# Mutations at a nanobody interface with a DUF4468 domain-containing protein

The starting design was a 124-residue nanobody that sat with its CDR3 loop and adjoining framework against a DUF4468 domain-containing protein from Flavobacteriaceae. All structures and outcomes below were computed, and none was confirmed by experiment.

Target sequence: MKHFYTIILLFSTVYIFAQKNYEPENITWNGTTYPYRYHHMEQYFRYYPEKRPVPNIDTTIVNRNYIASFEVKDNKFFLNNIHITGRNPKVKDLSVFAELNDKNEPLFLSWVNGLFDIGLGTEKFIKVDSLAPIYDDYIVFEVKKGIIGRTEQFTYNQLKLFKDYQYKRFKESEEYKKLTRRLIYNGMTEGEAALHVYQFILFYSKSNFLKKN

Starting binder: QVQLVESGGGMVQPGGSLRLSCAASGFTVGSSDMAWVRRAPGKGPEWVSTIKGGSGDTYYADSVKGRFTISRDNAKNTLYLQMNSLKPEDTALYYCARIFDLGDIPPFGTWPYWGQGTQVTVSS

Backbone model:
């Protein structure tokens, strides 16, 4: 009997009606914690839906009803905590990490592959091409089955040039064609699919790690 | 080619009203999940309201419930936000967004695709 998740679902039903705002996840890198916009636990919960701490019954723009806390330690990528979000003070910030990991140890994210980035310093919301914050500098890091590979620090402009180059190369690939067809079949327009692929180009183009010019 | 063009912003006094419009092309508003999102100076994005494709069910952030109304005109392919009883805290750049659920396509989750925004300023 799935008693643990049943109890969470009962509490989270009341909780879900209170939670409507975007809150970023976080990552600890070399002892510093940063806002983080990649949702690695969504892939895990697609395969293990019964482990999801709150049912995803509200498809609003920013509402997952949990915050994951990640850490890179000894070149390995971990989940250290996951807590429920919302306005109900009895369940707000309640850690549900113990329900995912009986050993109460950091969870190794062996399913994570790709290139990801962390913004450094002060968030700025002055660019009109995205609602996401921009930063002066970024760390870009490679992950292979949860293991950290190469890392590089970019300025904003260097990262933009890198993403433009990665996108240009990726558009020539069969992988781009297959991904774009899936996105369009699933309801995106051609323009929306192209924008989506560019927005996630670090993830989709993976391990080709271009040096700075 | 997809476009979302927001309009109807401006300056108003506290207690005033504005109606924002979002003219869409390249996709059908009535069958899409659509949202309004706002960004105040120096702050991160804040979800304001959603209207579900098909059913037309509406949802609102607590900060705007009872004051704001999301609606659409499917014949004009246009989304609206009626804003009443405006407060200085409502001062922001307001974006119209199409919400797309990736389903089984990595990186998964729900992702917005938005326009350029329209400025709303509430001050005496």
């Amino acid at each position: 009997m799935k008693h643990f998740y049943t109890i969470i679902l009962l509490f989270s039903t009341v909780y879900i009606f209170a939670q409507k705002n975007y809150e970023p996840e976080n990552i600890t890198w070399n002892g510093t914690t940063y806002p983080y916009r990649y949702h690695h636990m969504e892939q895990y919960f697609r395969y293990y839906p019964e482990k999801r701490p709150v049912p995803n019954i509200d498809t609003t723009i920013v509402n997952r009803n949990y915050i994951a806390s990640f850490e890179v330690k000894d070149n390995k990528f971990f989940l250290n905590n996951i807590h429920i979000t919302g306005r109900n003070p009895k369940v707000k910030d309640l850690s549900v990490f113990a329900e995912l990991n009986d050993k109460n140890e950091p969870l190794f994210l062996s399913w994570v592959n790709g290139l990801f980035d962390i913004g450094l310093g002060t968030e700025k919301f002055i660019k009109v091409d995205s609602l996401a914050p921009i930063y002066d500098d970024y760390i870009v890091f490679e992950v292979k089955k949860g293991i950290i590979g190469r890392t590089e620090q970019f300025t904003y402009n260097q990262l933009k040039l890198f993403k433009d180059y990665q996108y240009k190369r990726f558009k020539e690939s069969e992988e781009y064609k297959k991904l774009t067809r899936r996105l369009i079949y699933n309801g995106m327009t051609e323009g929306e699919a192209a924008l989506h692929v560019y927005q996630f180009i670090l993830f989709y183009s993976k391990s080709n790690f271009l040096k700075k010019n | 080619q997809v476009q979302l063009v927001e309009s109807g912003g401006g300056m108003v006094q506290p207690g005033g009203s504005l109606r924002l419009s979002c003219a869409a092309s390249g996709f059908t508003v009535g069958s899409s999940d659509m949202a309004w999102v706002r960004r105040a100076p120096g702050k991160g994005p804040e979800w304001v309201s959603t209207i579900k494709g098909g059913s037309g069910d509406t949802y609102y952030a607590d900060s705007v419930k009872g004051r704001f109304t999301i609606s659409r005109d499917n014949a004009k392919n246009t989304l609206y936000l009626q804003m009443n009883s405006l407060k200085p805290e409502d001062t922001a750049l307001y974006y119209c967004a199409r919400i797309f659920d990736l389903g089984d396509i990595p990186p998964f989750g729900t992702w917005p695709y938005w326009g350029q925004g329209t400025q709303v300023t509430v001050s005496s």

Numbering is sequential along each chain and follows no antibody scheme. Binder I105, P106, P107 and W111 covered a helical target patch comprising R182, L183, F200, F203 and Y204. Binder F108 lay against target Q43 and R46, binder R98 formed a salt bridge with target E192, and the framework met target loop residues F125 and L131. Every mutation was made in the binder, and each mutant was built on and compared with the current lead.

## W111Y

In CDR3, W111 rested against target F200. Tyrosine was predicted to be advantageous, and the mutant became the current lead. In a shifted pose, Y111 touched both target F200 and H39, suggesting that the smaller ring fitted well between them.

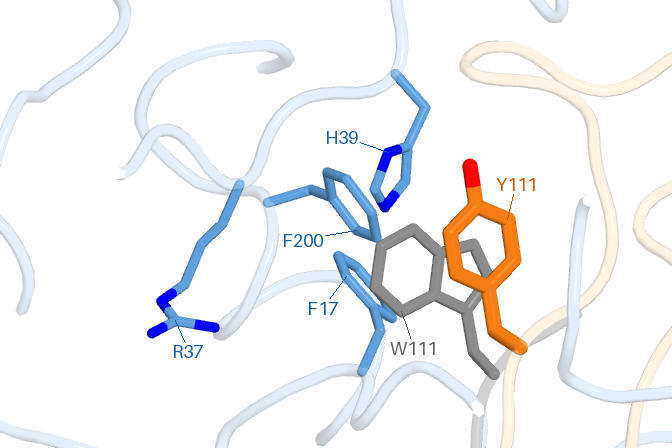
W111Y beside target H39 and F200, with the old side chain gray, the new one orange and target residues blue. In every panel, a dashed line is a polar contact in that particular model; only those that persist from model to model count as bonds in the text.

## I105L

CDR3 residue I105 contacted target R182, L183 and N186. Its replacement by leucine was predicted to be damaging. L105 met target L179 and R182, and the binder moved, losing some framework contacts with target F125 and L131. Since both side chains are similarly hydrophobic, branching probably mattered.

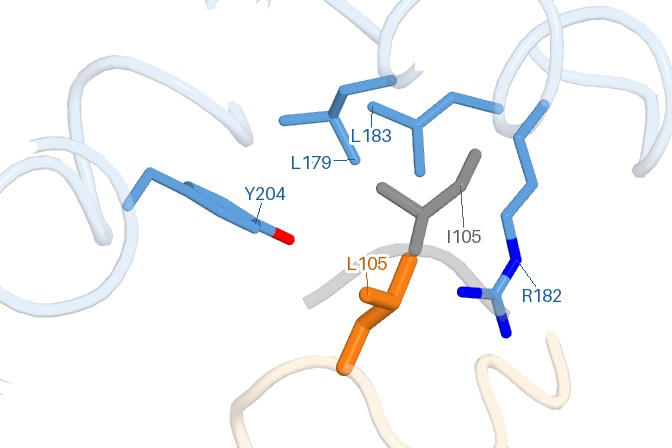
I105L near target L179, R182 and L183, with the old binder overlaid on the new pose.

## P107D

P107 in CDR3 sat against the aromatic target residues F200, F203 and Y204. Aspartate was predicted to be severely damaging, and the mutant could not be placed reliably. A charge would probably be costly to bury here, and proline's restraint on the backbone was also gone.

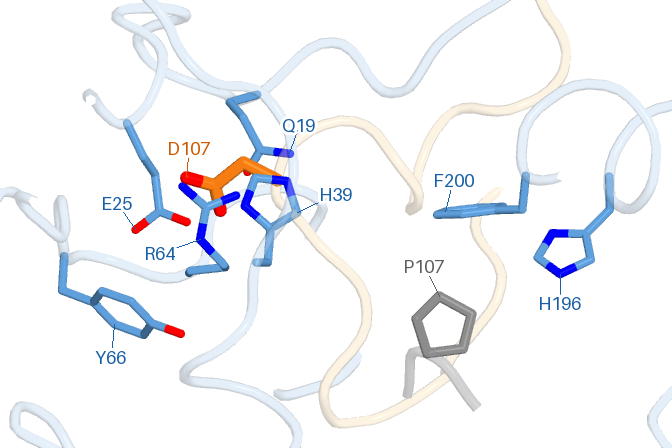
P107D overlaid on the earlier pose, near target H39, R64 and F200.

## G103E/I105G/T110I/Y111D

Within CDR3, the G103 backbone hydrogen-bonded to target R46, and I105 contacted target R182, L183 and N186. T110 grazed target residues 60–62, while Y111 met target H39 and F200. The combination was predicted to be highly damaging and gave no dependable pose. Exchanging packing surface for flexibility and negative charge was a plausible cause, though no single mutation could be blamed.

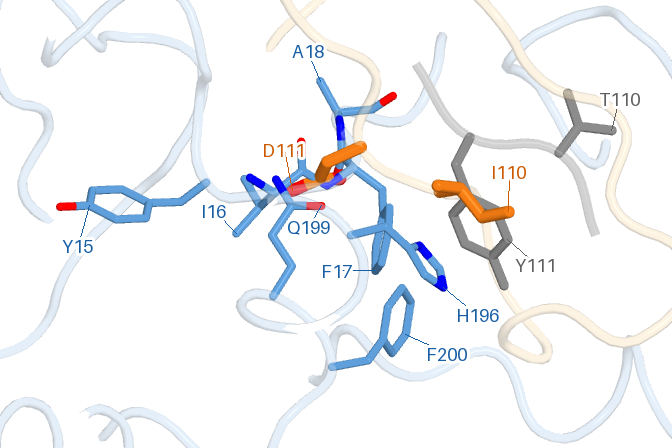
T110I and Y111D overlaid on the earlier pose, near target H196, Q199 and F200.

## F108L

The ring of CDR3 residue F108 lay along target Q43 and R46. Leucine was predicted to be strongly damaging, leaving the binder's placement uncertain. A flat aromatic face can stack on amide and guanidinium groups, which leucine may have been unable to mimic.

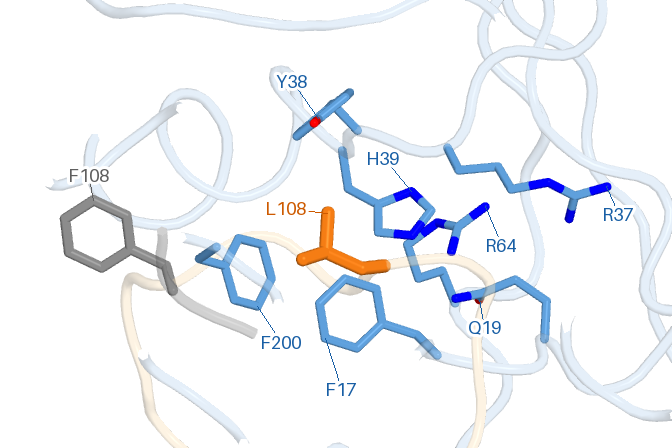
F108L overlaid on the earlier pose, near target R37, H39 and F200.

## K52T/Y59H/G103Y/D104T

In CDR2, K52 and Y59 touched target T60 and I61, respectively. In CDR3, the G103 and D104 backbones hydrogen-bonded to target R46 and R182. Together the mutations were predicted to be severely damaging, and no credible complex emerged. Replacing glycine with a bulky ring may have distorted the loop, but that effect was not isolated.

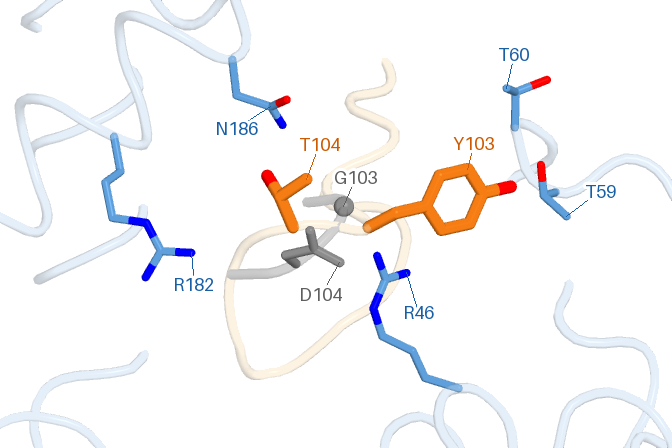
G103Y and D104T overlaid on the earlier pose, near target R46, R182 and N186.

## Y59H/F100R/L102Y/F108T

Binder Y59 contacted target I61, F100 met target M188 and E192, L102 touched target H196, and F108 lay on target Q43 and R46. This set was predicted to be highly damaging, with no trustworthy pose. Given the F108L result, losing the ring at position 108 might have sufficed.

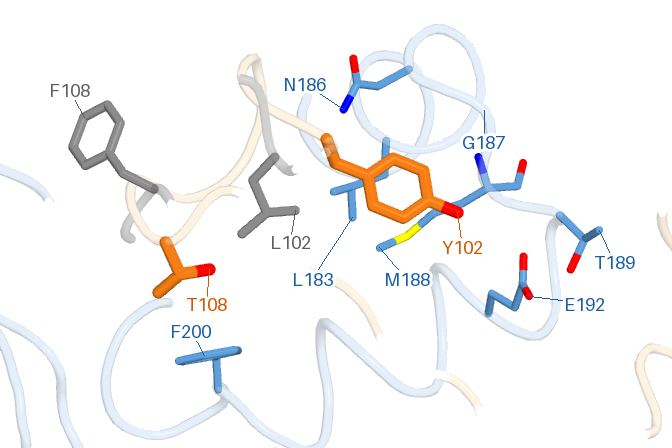
F108T and L102Y overlaid on the earlier pose, near target M188, E192 and F200.

## P107F

Phenylalanine replaced the proline nestled against target F200, F203 and Y204. The mutation was predicted to be damaging. F107 kept only target F203, and the shifted binder lost backbone hydrogen bonds to target R46, R182 and N186. Proline's compact shape or rigidity therefore seemed to matter beyond its hydrophobicity.

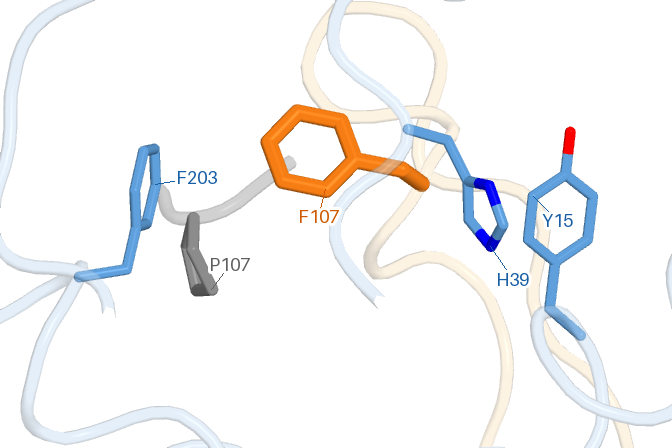
P107F near target H39 and F203, with the old binder overlaid on the new pose.

## G26S/D33G/P106L/F108Y

In CDR1, G26 brushed target T189 and D33 had no consistent partner. In CDR3, P106 touched target F203 and made a backbone hydrogen bond to target Y204, while F108 met target Q43 and R46. The mutations were predicted to be tolerated but essentially neutral, and were not carried forward.

The CDR1 positions gained no contacts. In an altered pose, L106 spanned target F200, F203 and Y204, and Y108 moved to target V62. New packing may have offset the loss of backbone hydrogen bonds to target R182 and N186.

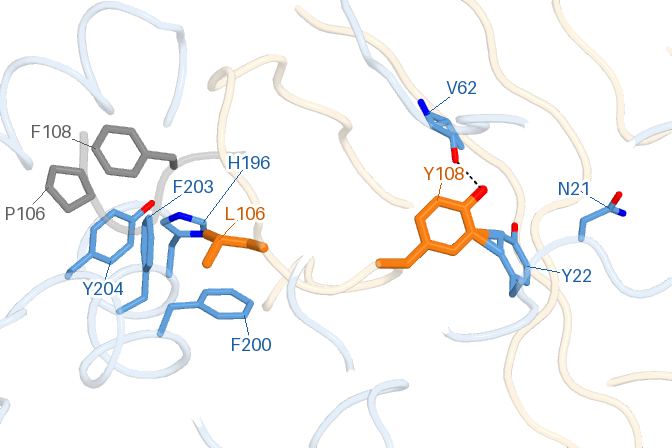
P106L and F108Y near target V62, F200, F203 and Y204, with the old binder overlaid on the new pose.

## F100V/P106I/T110W/Y111W

Binder F100 adjoined target M188 and E192, P106 engaged target F203 and Y204, T110 skimmed target residues 60–62, and Y111 met target H39 and F200. Changing all four was predicted to be strongly damaging. No reliable arrangement was found, so contacts could not explain the result, although the set did undo the favorable W111Y.

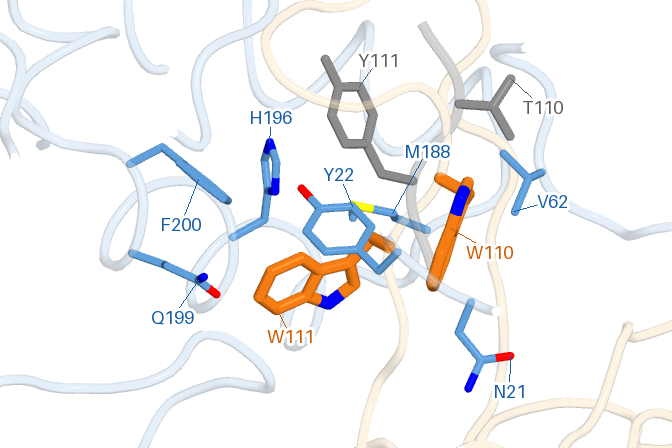
Y111W and T110W with target N21, Y22, V62 and F200.

## F100M

In CDR3, F100 rested on target M188 and E192. Methionine was predicted to be damaging. M100 retained only target M188, and binder Y113 left target L195 as the pose changed. A flexible chain may have filled this site less well than a ring.

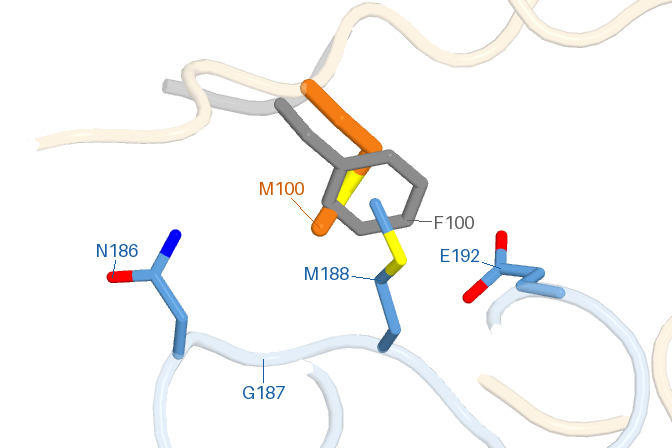
F100M beside target G187, M188 and E192.

## I105D

Aspartate was introduced where I105 lay against target R182, L183 and N186. It was predicted to be severely damaging, and the binder had no well-defined position. Despite the nearby arginine, this site apparently needed nonpolar packing more than a complementary charge.

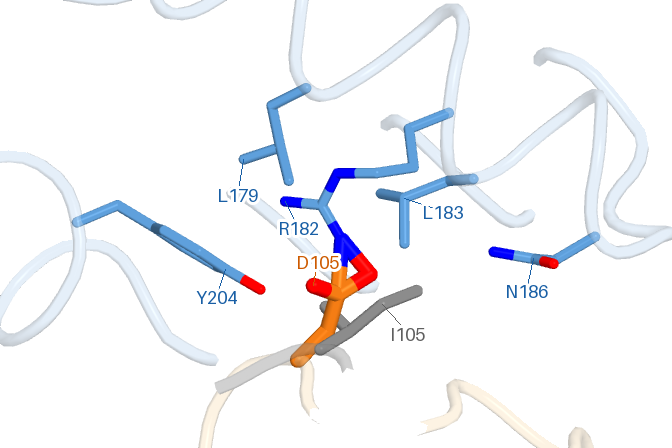
I105D with target L179, R182, L183 and N186.

## P107T

Threonine took the place of P107 beside target F200, F203 and Y204. The change was predicted to be damaging. T107 hydrogen-bonded to target H39 instead, and in the rearranged complex binder L102 lost target H196. The polar contact probably did not compensate for leaving the aromatic patch.

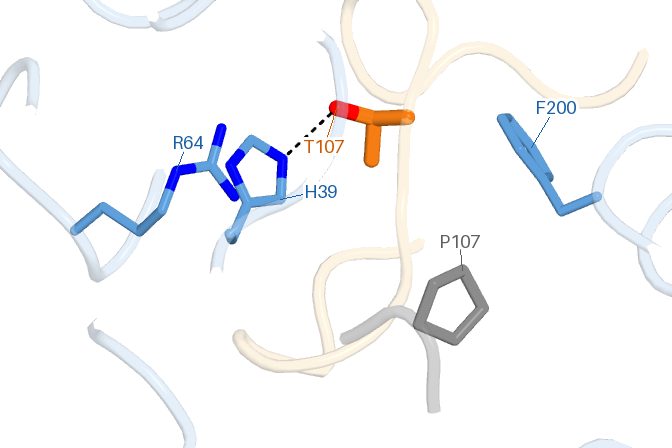
P107T near target H39, R64 and F200, with the old binder overlaid on the new pose.

## G54N/I99E/D101N/Y111W

G54 in CDR2 had no persistent contact. In CDR3, I99 grazed target T60, the D101 backbone hydrogen-bonded to target N186, and Y111 met target H39 and F200. Predicted to be advantageous, this mutant became the current lead.

The pose shifted, with E99 forming a salt bridge to target K20 and a hydrogen bond to target Y22. N101 touched target V62, the restored W111 kept both of tyrosine's partners, and N54 remained unengaged. Binder K52 and Y59 gained hydrogen bonds to target T60 and D58. The glutamate's new bonds offered a plausible explanation, but I99E was never tested alone.

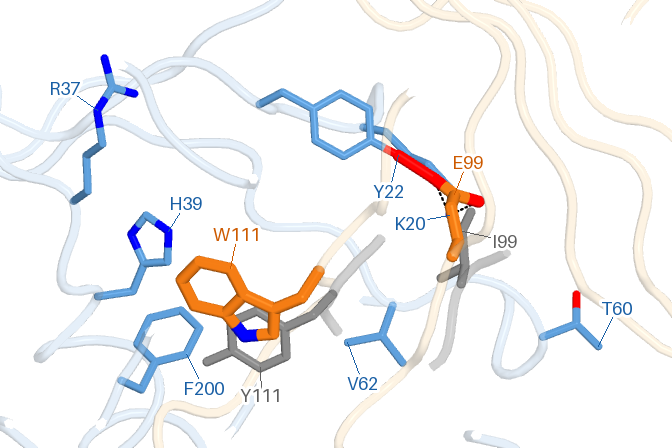
Y111W and I99E with target K20, Y22, H39 and F200.

## P106D

P106 lay against target F203, its backbone bonded to target Y204. Aspartate here was predicted to be damaging. D106 relocated, forming a salt bridge with target R37 and backbone hydrogen bonds with target R37 and H39, while binder P107 lost target F200. The charge seemed to draw the loop away from a more favorable nonpolar site.

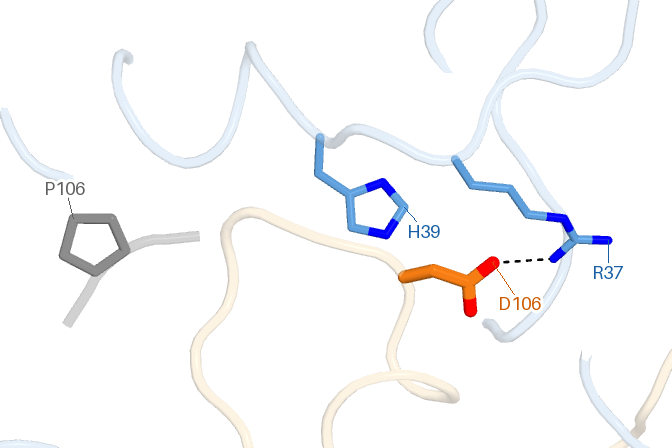
P106D near target R37 and H39, with the old binder overlaid on the new pose.

## D104M

CDR3 residue D104 held target R182 through a salt bridge and a backbone hydrogen bond. Substituting methionine was predicted to be damaging. In the shifted complex, M104 lay on target Q43 and R46, while binder G103 lost its bond to R46 and binder F108 lost Q43. Both the missing charge and the displaced neighbors may have contributed.

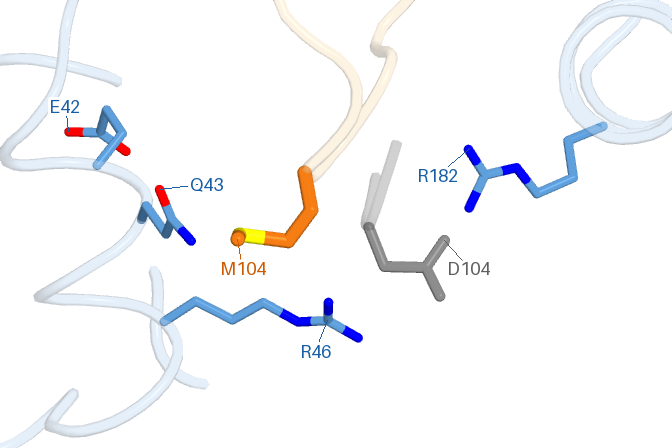
D104M with target Q43, R46 and R182.

## F100H

In the current lead, F100 contacted target G187, M188 and E192. Histidine was predicted to be advantageous and was carried forward. H100 still lay against target M188 and E192 and added a hydrogen bond to the latter, suggesting that a polar ring suited this partly charged site. Elsewhere, binder N101 gained a backbone bond to target N186, and the salt bridge of binder D104 switched from target R182 to R46.

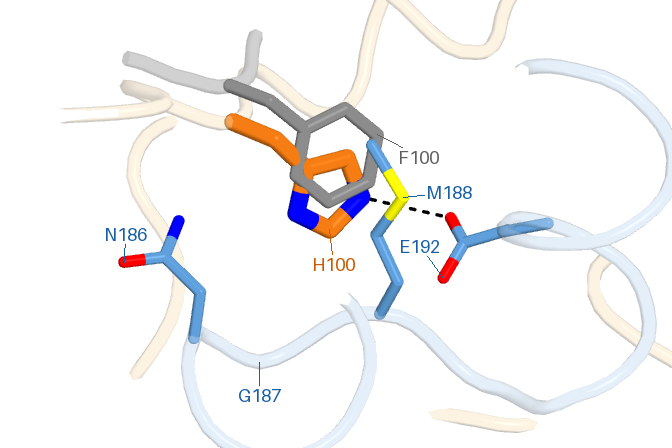
F100H beside target N186, M188 and E192.

## Y59G/E99D/W111R/Y113W

Binder Y59 touched target I61, E99 bonded to target K20 and Y22, and W111 met target N21, H39 and F200. Y113 only brushed target L131, E192 and L195. The combination was predicted to be highly damaging.

D99 preserved both bonds, and W113 settled against target E192, L195 and H196. However, G59 had no stable contact and R111 retained only target F200. Losing aromatic packing at these two positions may have outweighed the gains, although individual effects were unresolved.

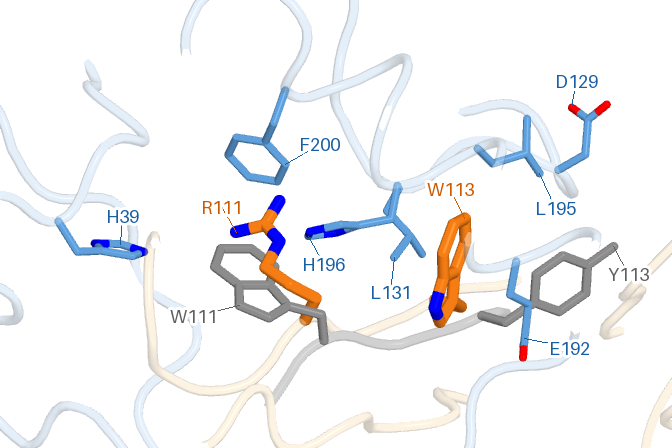
Y113W and W111R with target H39, E192, L195, H196 and F200.

## G54N/I99E/F100H/D101N: the final design

The best design carried G54N/I99E/F100H/D101N, with position 111 back to tryptophan. Its predicted interface was far better than that of the start and was modelled with moderate confidence.

Final binder: QVQLVESGGGMVQPGGSLRLSCAASGFTVGSSDMAWVRRAPGKGPEWVSTIKGNSGDTYYADSVKGRFTISRDNAKNTLYLQMNSLKPEDTALYYCAREHNLGDIPPFGTWPYWGQGTQVTVSS

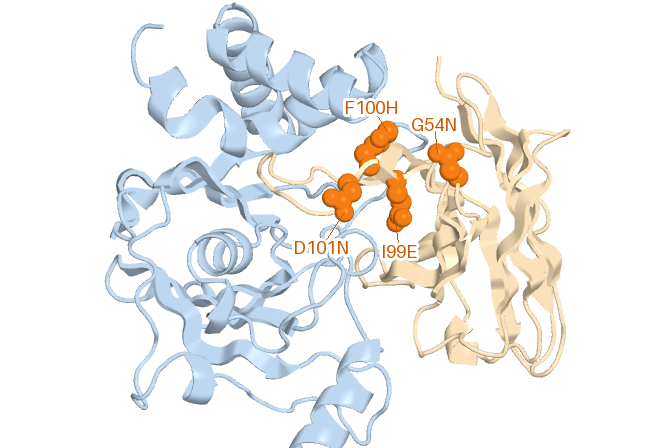
The final complex, with the target pale blue, the binder pale orange and side chains differing from the start as orange spheres.

The predictions favored a nonpolar CDR3 core of I105, P106 and P107 against target L183, F200, F203 and Y204. Positions 105 and 107 accepted none of the replacements tried, whereas leucine at 106 was tolerated within a combination. Aromatic side chains were preferred at binder position 108, beside target Q43 and R46, and at 111, where tyrosine or tryptophan met target H39 and F200.

Around this core, the predictions favored matched polar groups: binder H100 at target E192, an acidic residue at binder 104 near target R46 or R182 and, less certainly, binder E99 at target K20 and Y22. They argued against aspartate at binder positions 105–107, against removing the ring at 100 or 108, and against gaining polar contacts at the expense of packing on the target's aromatic patch.